Antibody recognition of an acidic surface on a helix-turn-helix protein

A glutamate on one of the target's helices is met by five antibody residues at once, through salt bridges, packing and a backbone hydrogen bond. The target is a helix-turn-helix DNA binding domain protein, and the binder is an antibody Fv. All structures and binding changes described here are computational predictions, not measurements.

Target sequence: MSTPAQYRKKPVVVEALQWTGDNAEDLAEWATMPCHGAIPGSELICFMSMDDDEIFDTVESMRYDEFRAVGATAALWVNANQSWLPIKDGEWVVKDRLGFYPVEDGVFAETYEPVP

Starting Fv: VH: DVQLQESGPSLVKPSQTLSLTCSVTGDSIRGKPWSWIRKFPGNRLEYMGYVFTAGNTFYNPSLKSRISITRDTSKNQYYLDLNSVTTEDTATYYCANNALRYWGQGTLVTVSA VL: DIVLTQSPATLSVTPGNSVSLSCRASQSVNNGLHWYQQKSHESPRLLIKAASSLESGIPSRFSGSGSGTDFTLSINSVETEDFGMYFCQQSVDLLKTFGGGTKLEIK

The two are predicted to dock like this:
């Protein structure tokens, strides 16, 4: 019979940036990953504003309409999903070993703290 | 609207370095890669590579030991350096954006003794 | 490298007639194939992106079709300003490659 034992997670320090709606260049230059997709113009960049003139080529036209419908203001390539995900102003982009993830602002405040 | 303009010498001697500048107006060069392409006599187009950040560039393997692409965000410019040129490097050189949608007008560079 | 083979090398046409230009890839490029026009002494002009999407400002007589390895650019009722070179280009790889071009000329 197996029983649970107690463990403590090793602390992990990660990098994160908040998508503010107007810092797309900072996010795009930081959030990069080589050869992640086959979509024209998306082979490096993991972050793109929905207002970028390359966005249709990056997320495909059908996905663009889906993203706009849910109120996305940017798109993020999430390598674990092998897909672009919609993100909104105020969401955080967190980098780990596998790539980038979106984290909602309230969840980020509950689960992350600044490193001094 | 985004506009790109190549500048630099039109004549370079063999074994020298070909150096070109692309000036970008209408948008910042930050946040996207920026490319160089060349067109040889006979209408063959060759993608040369891109620059994104200082540590994030791509170069055509056929040029890798000779090519460097850099940028200066304060001037909103990016640059091509091609070392040790020969007459086979004679071509019209274009700068272009990431998606290859916006192109400069092109500059003919002749490599001749 | 992904090789793009365009045919024919030269296509002579009388204005008003329709034509099709072929581009074949050495391996699948999905829909990551784009078409450009280049007239003498001009830079390339994007016509069709992602195999079939007409670029803004391009006349509707231009259309693209195909996927994978076989692609076609069609020009319905060729006009005199359409003469020049046409190139296909793939962007599936970091190393973007171009076809050898098709020259469209007046018959």
């Amino acid at each position: 019979m197996s029983t649970p034992a107690q463990y403590r997670k090793k602390p992990v320090v990660v990098e994160a940036l908040q998508w503010t709606g107007d810092n797309a260049e900072d996010l795009a230059e930081w959030a990069t990953m080589p050869c992640h997709g086959a979509i024209p113009g998306s082979e490096l960049i993991c972050f793109m504003s929905m207002d970028d003139d390359e966005i249709f080529d990056t997320v495909e036209s059908m996905r663009y309409d889906e993203f706009r419908a849910v109120g996305a203001t940017a798109a993020l390539w999430v390598n674990a999903n092998q897909s672009w995900l919609p993100i909104k102003d105020g969401e955080w982009v967190v980098k780990d070993r596998l790539g980038f993830y979106p984290v909602e602002d309230g969840v980020f405040a509950e689960t992350y703290e600044p490193v001094p | 609207d985004v506009q790109l303009q190549e500048s630099g010498p039109s004549l370079v001697k063999p074994s020298q370095t070909l150096s070109l500048t692309c000036s970008v107006t209408g948008d910042s060069i930050r946040g996207k890669p920026w490319s160089w392409i060349r067109k040889f006599p006979g209408n063959r187009l060759e993608y040369m590579g891109y620059v994104f950040t200082a540590g994030n560039t791509f170069y055509n393997p056929s040029l890798k030991s000779r090519i460097s692409i850099t940028r200066d965000t304060s001037k909103n410019q990016y640059y091509l350096d091609l070392n040790s040129v020969t007459t086979e490097d004679t071509a019209t050189y274009y700068c272009a954006n990431n998606a290859l949608r916006y192109w400069g007008q092109g500059t003919l560079v002749t490599v001749s003794a | 490298d992904i090789v793009l083979t365009q045919s024919p090398a030269t296509l002579s046409v009388t204005p008003g007639n329709s034509v099709s230009l072929s581009c074949r890839a050495s391996q699948s490029v999905n829909n990551g194939l784009h078409w450009y026009q280049q007239k003498s002494h001009e830079s390339p002009r994007l016509l069709i992106k992602a195999a079939s999407s007409l670029e803004s400002g391009i006349p509707s007589r231009f259309s693209g079709s195909g996927s994978g390895t076989d692609f076609t650019l069609s020009i319905n009722s060729v006009e005199t300003e359409d003469f020049g070179m046409y190139f296909c280009q793939q962007s599936v790889d970091l190393l973007k490659t171009f076809g050898g071009g098709t020259k469209l000329e007046i018959k």

Numbering runs sequentially along each chain. H: and L: mark the antibody's heavy and light chains, and unprefixed residues belong to the target. The glutamate is E29, initially surrounded by H:R30, H:G31, H:F52, H:T53 and H:R71. Elsewhere, the acidic run D52, D53 and E54 faces CDR-H1 and CDR-H3. Each mutant is made from, and compared with, the best design so far, called the reference.

The H:K32→R mutant, in CDR-H1, is predicted to perform on par with the reference. Lysine forms salt bridges with D52 and D53, arginine only with D53. H:R30 gains a bridge to E25 while H:N98 loses its hydrogen bond to E54, so the changes may offset each other. Lysine stays.

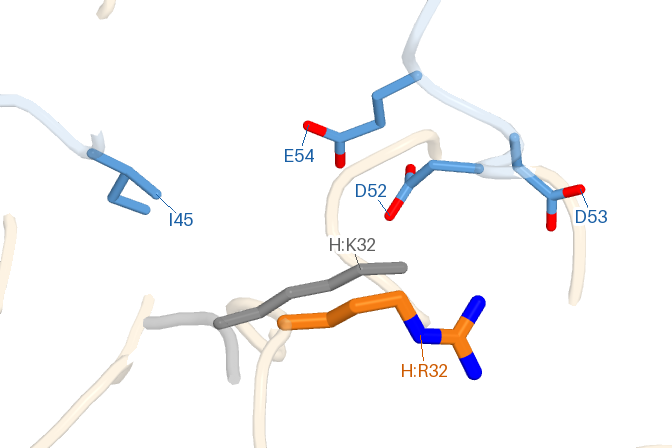
Close-up of H:K32→R, with the old side chain gray, the new one orange, and target residues I45, D52, D53 and E54 blue. Each close-up shows one of several predicted models, with close polar atoms joined by dashes; a bond that most other predictions lack is treated as absent in the text.

For H:G31→P, also in CDR-H1, the prediction is a large setback. Glycine hydrogen-bonds to E29 through its backbone, whereas the mutant yields no reliable pose. Proline lacks an amide hydrogen and restricts the backbone, either of which could disrupt this close approach.

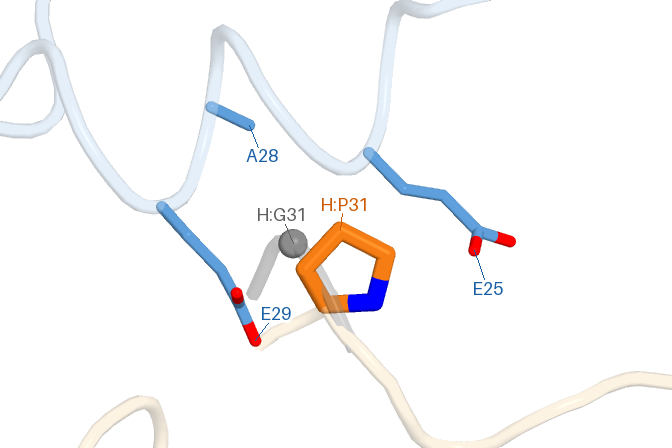
H:G31→P beside E25, A28 and E29.

With H:N98→R in CDR-H3, the binder is expected to outbind the reference. Asparagine hydrogen-bonds to E54 and rests against it; arginine keeps the packing and forms a salt bridge, the likely source of the gain. H:F52 also reaches A28 and H:N56 bonds to the E43 backbone, although H:K32 loses its bridge to D52. This mutant becomes the reference.

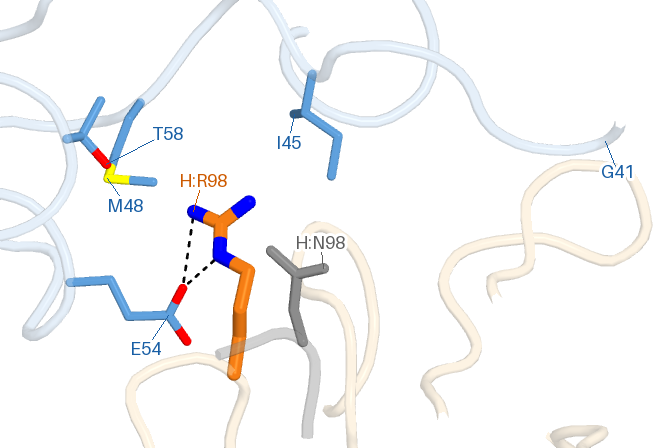
H:N98→R with E54 and neighbors including I45 and M48.

Against the target, the H:Y102→R form is modelled as performing far better than the reference. Tyrosine at this CDR-H3 position only grazes D53, while arginine makes a salt bridge, apparently using a charge that was underexploited. L:H34 adds a hydrogen bond to D57, and L:K49 settles against F56. The new reference carries both H:R98 and H:R102.

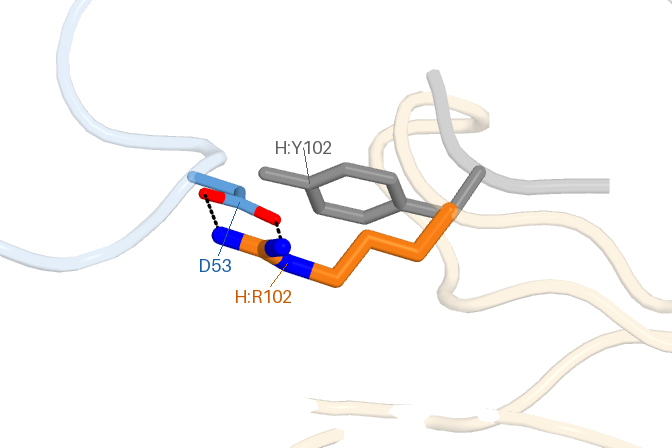
H:Y102→R beside D53.

The L:S91→N mutant, in CDR-L3, keeps its predicted affinity. Both small polar side chains hydrogen-bond to D57, and a new contact between L:A50 and F56 brings no evident benefit. Serine is retained.

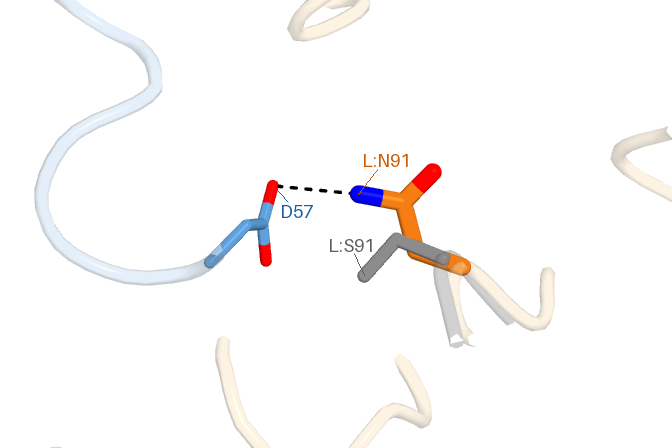
L:S91→N beside D57.

In the model, H:R102→G greatly weakens the interface. The salt bridge with D53 disappears, and glycine makes no stable contact in its place. Since both bulky tyrosine and tiny glycine fall well short of arginine, a positive charge that reaches D53 is probably what counts.

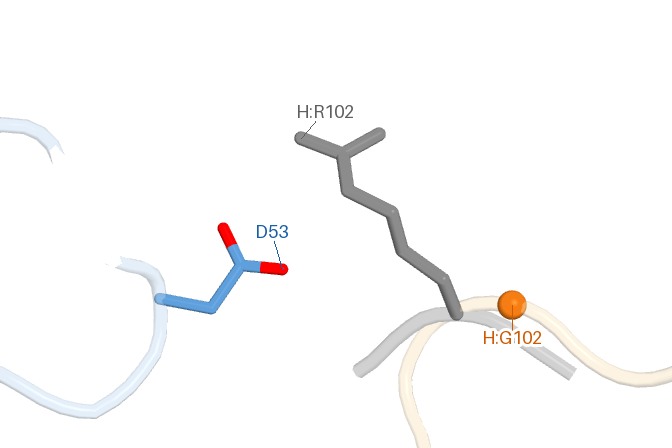
H:R102→G beside D53.

The H:Y50→T mutant, in CDR-H2, is predicted to perform far worse than the reference. Tyrosine only brushes S42, yet with threonine the complex cannot be placed with confidence. So slight a contact does not explain the loss; the ring may instead support the antibody's own binding surface.

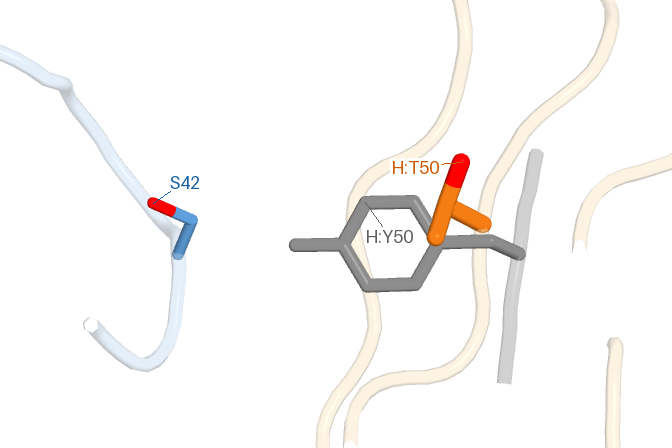
H:Y50→T beside S42.

The computed result for H:F52→M, in the same loop, is a large setback. Methionine touches A28, E29 and I45 just as phenylalanine does. H:A99 gains a backbone hydrogen bond to E54, and L:H34 loses its bond to D57. These changes hardly account for the drop, but a rigid, flat ring may fill the space better than a flexible chain.

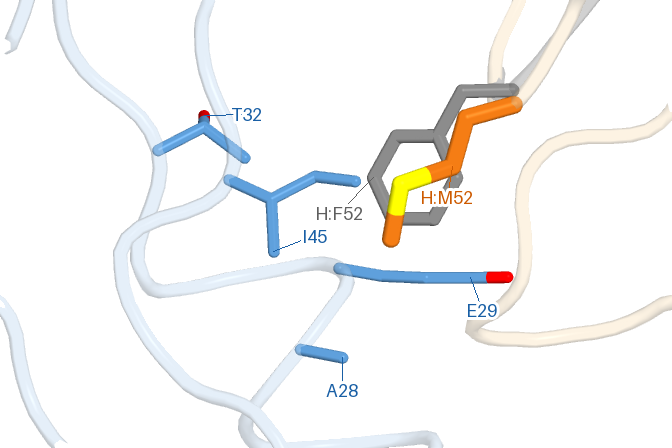
H:F52→M among A28, E29, T32 and I45.

With H:R98→S, the binder is expected to fall far behind the reference. Serine still touches and hydrogen-bonds to E54, but cannot form a salt bridge. Although H:A99 gains a backbone bond to E54, H:T57 loses its bond to S42, and both L:H34 and L:S91 lose theirs to D57. A neutral hydrogen bond seems a poor substitute for charge pairing.

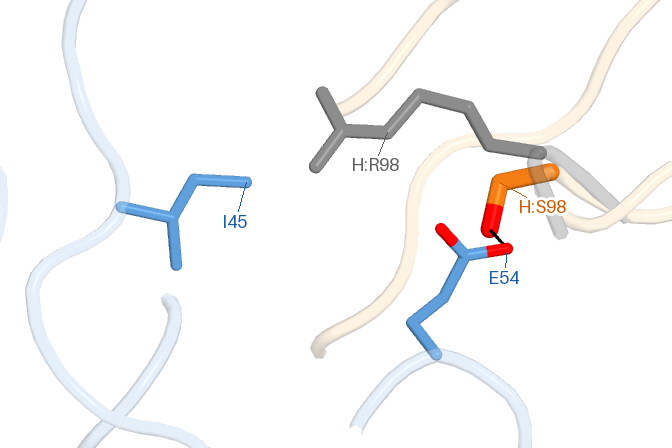
H:R98→S with I45 and E54.

The H:R98→Y form is likewise modelled as performing far worse than the reference. The pose shifts, and tyrosine leaves E54 to lie against G41, E43 and L44, hydrogen-bonding to E43. H:P33 and H:Y50 pick up L44 and H:K32 regains D52, while H:N56 loses E43. The new contacts apparently cannot repay the loss of the arginine's anchorage.

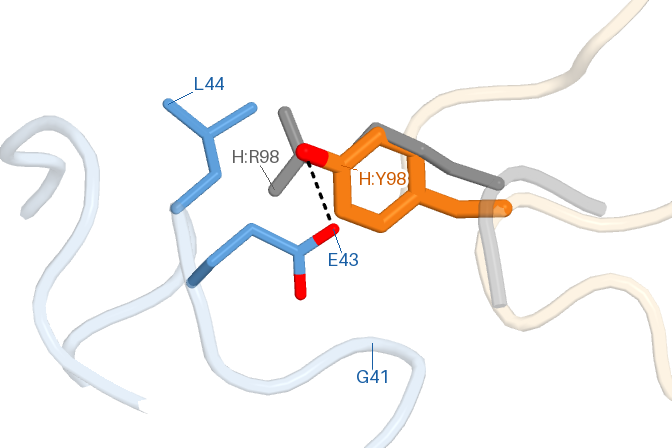
H:R98→Y with G41, E43 and L44, the old binder superimposed on the new pose.

The L:D93→E mutant, in CDR-L3, holds its predicted affinity. Neither side chain contacts the target consistently, so lengthening the acid by one carbon presumably matters little. The reference is unchanged.

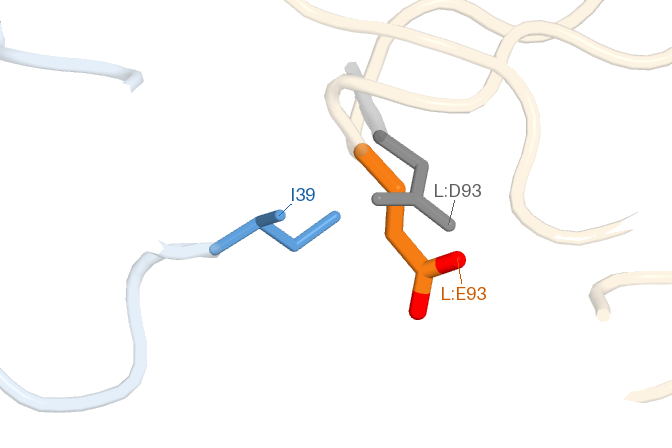
L:D93→E with I39.

According to the model, H:P33→D in CDR-H1 severely weakens the interface. Proline rests on I45, which aspartate scarcely reaches. H:A99 gains a backbone bond to E54, but the CDR-H2 contacts with A28, S42 and the E43 backbone are lost. A carboxylate probably suits neither the hydrophobic isoleucine nor its acidic surroundings.

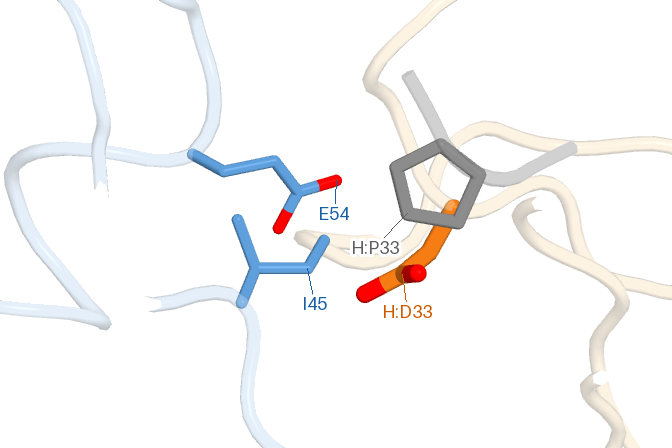
H:P33→D with I45 and E54.

Against the target, the H:N56→V mutant, in CDR-H2, is predicted to do worse than the reference. Valine preserves the packing on E43 but has no polar side-chain group to bond to its backbone. The adjacent backbone bond from H:T57 to S42 also goes, suggesting that asparagine helps hold the two loops together.

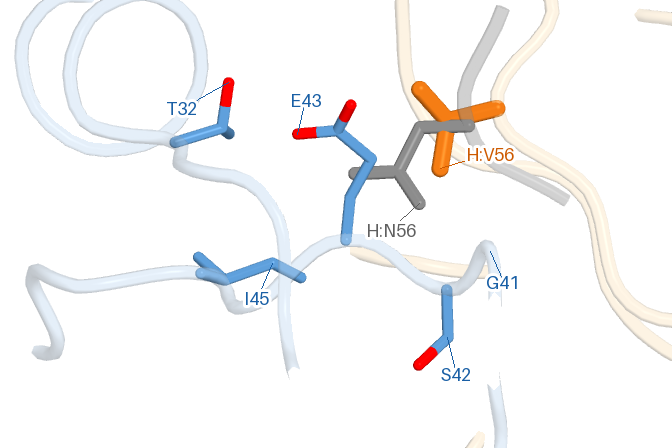
H:N56→V near G41, S42 and E43.

For H:D27→H, in CDR-H1, the computed outcome is a setback. Aspartate lies near the like charge of E25, and histidine removes that pairing without making a lasting contact. H:A99 gains a backbone bond to E54, while L:H34 loses its bond to D57. The local contacts do not explain the decline, which shows that removing an apparent repulsion need not help.

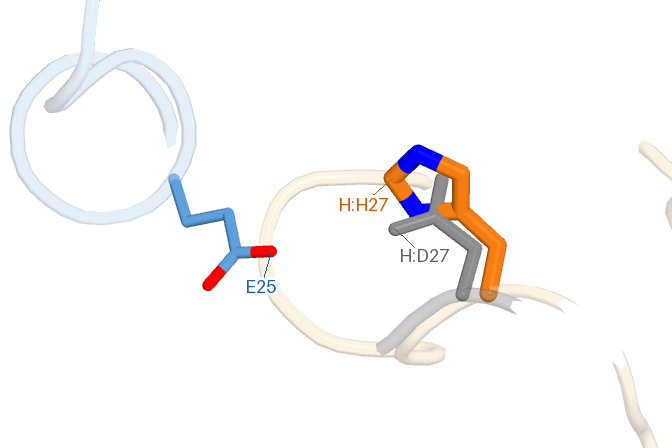
H:D27→H beside E25.

With L:L94→W in CDR-L3, the binder is expected to underperform the reference. Leucine packs against I39, and tryptophan touches C35 as well. The extra contact does not translate into a gain, perhaps because the large indole fits this spot less comfortably.

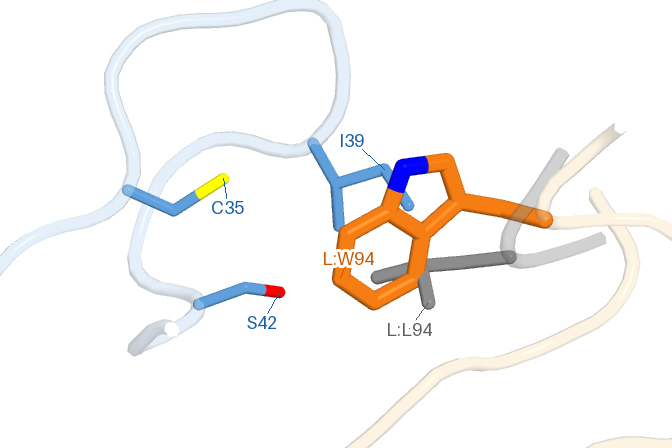
L:L94→W with C35, I39 and S42.

The L:S91→P form is modelled as performing on a par with the reference. Proline trades serine's hydrogen bond to D57 for simple packing against it. With serine, asparagine and proline all comparable, that bond appears dispensable. Serine again stays.

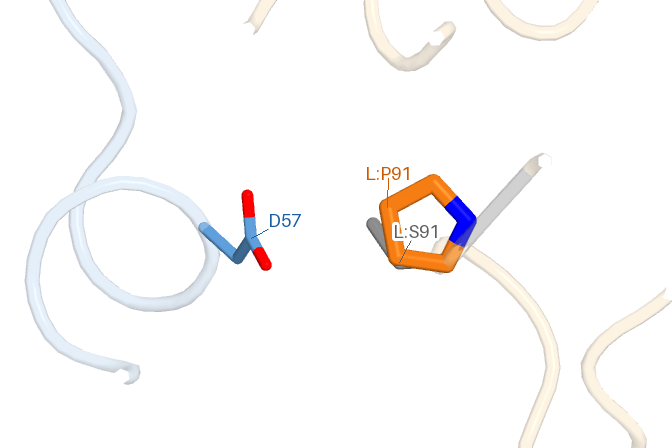
L:S91→P beside D57.

The H:R98→H mutant loses much of its predicted affinity. Histidine packs on E54 and makes a backbone hydrogen bond to it, but the salt bridge is gone. Shorter than arginine and mostly uncharged at neutral pH, it probably lacks the same asset as asparagine, serine and tyrosine.

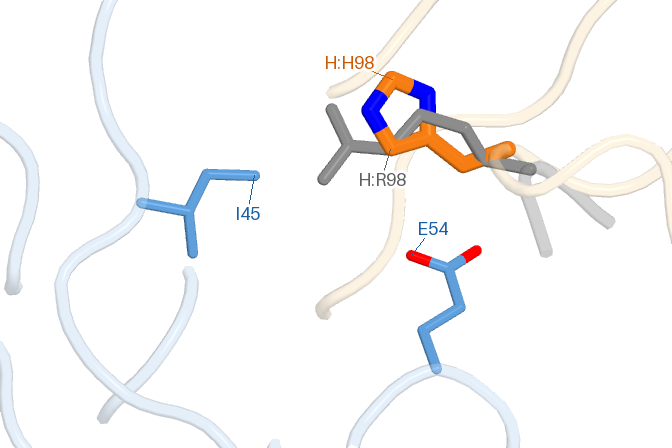
H:R98→H with I45 and E54.

The best design overall carries H:N98→R and H:Y102→R. It is predicted to bind far better than the starting Fv, and its interface is modelled with confidence.

Final Fv: VH: DVQLQESGPSLVKPSQTLSLTCSVTGDSIRGKPWSWIRKFPGNRLEYMGYVFTAGNTFYNPSLKSRISITRDTSKNQYYLDLNSVTTEDTATYYCANRALRRWGQGTLVTVSA VL: DIVLTQSPATLSVTPGNSVSLSCRASQSVNNGLHWYQQKSHESPRLLIKAASSLESGIPSRFSGSGSGTDFTLSINSVETEDFGMYFCQQSVDLLKTFGGGTKLEIK

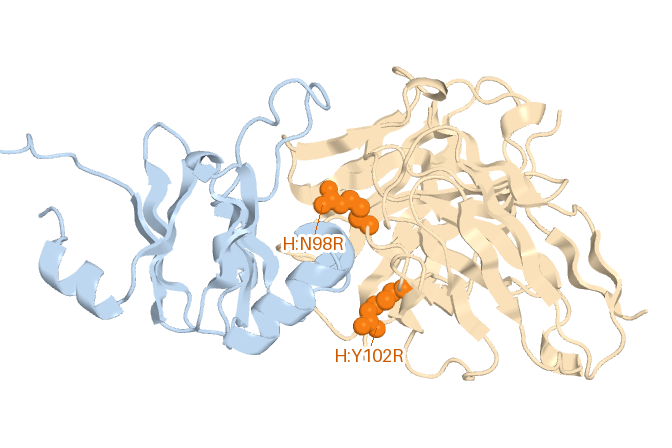
The final complex, with the target pale blue, the binder pale orange, and side chains that differ from the start shown as orange spheres.

For this target, the predictions favor arginines that reach particular carboxylates: H:R98 for E54 and H:R102 for D53, which H:R101 also engages. Every neutral alternative tried at H:98 or H:102 does worse. On the helix bearing E29, H:R30 pairs with E25, D26 and E29, and framework H:R71 with E29, though neither arginine is tested by mutation.

Around these charges, the model prefers a close fit: glycine at H:31 against E29, proline at H:33 on I45, aromatic rings at H:50 and H:52, asparagine at H:56 for the E43 backbone, and leucine at L:94 on I39. L:91 and L:93 tolerate the substitutions tried, and H:32 accepts lysine or arginine at the outset. The predictions argue against proline at H:31, an acid beside I45, extra bulk at L:94, and assuming that a faint contact such as H:Y50, or a like-charge neighbor such as H:D27, is free to replace.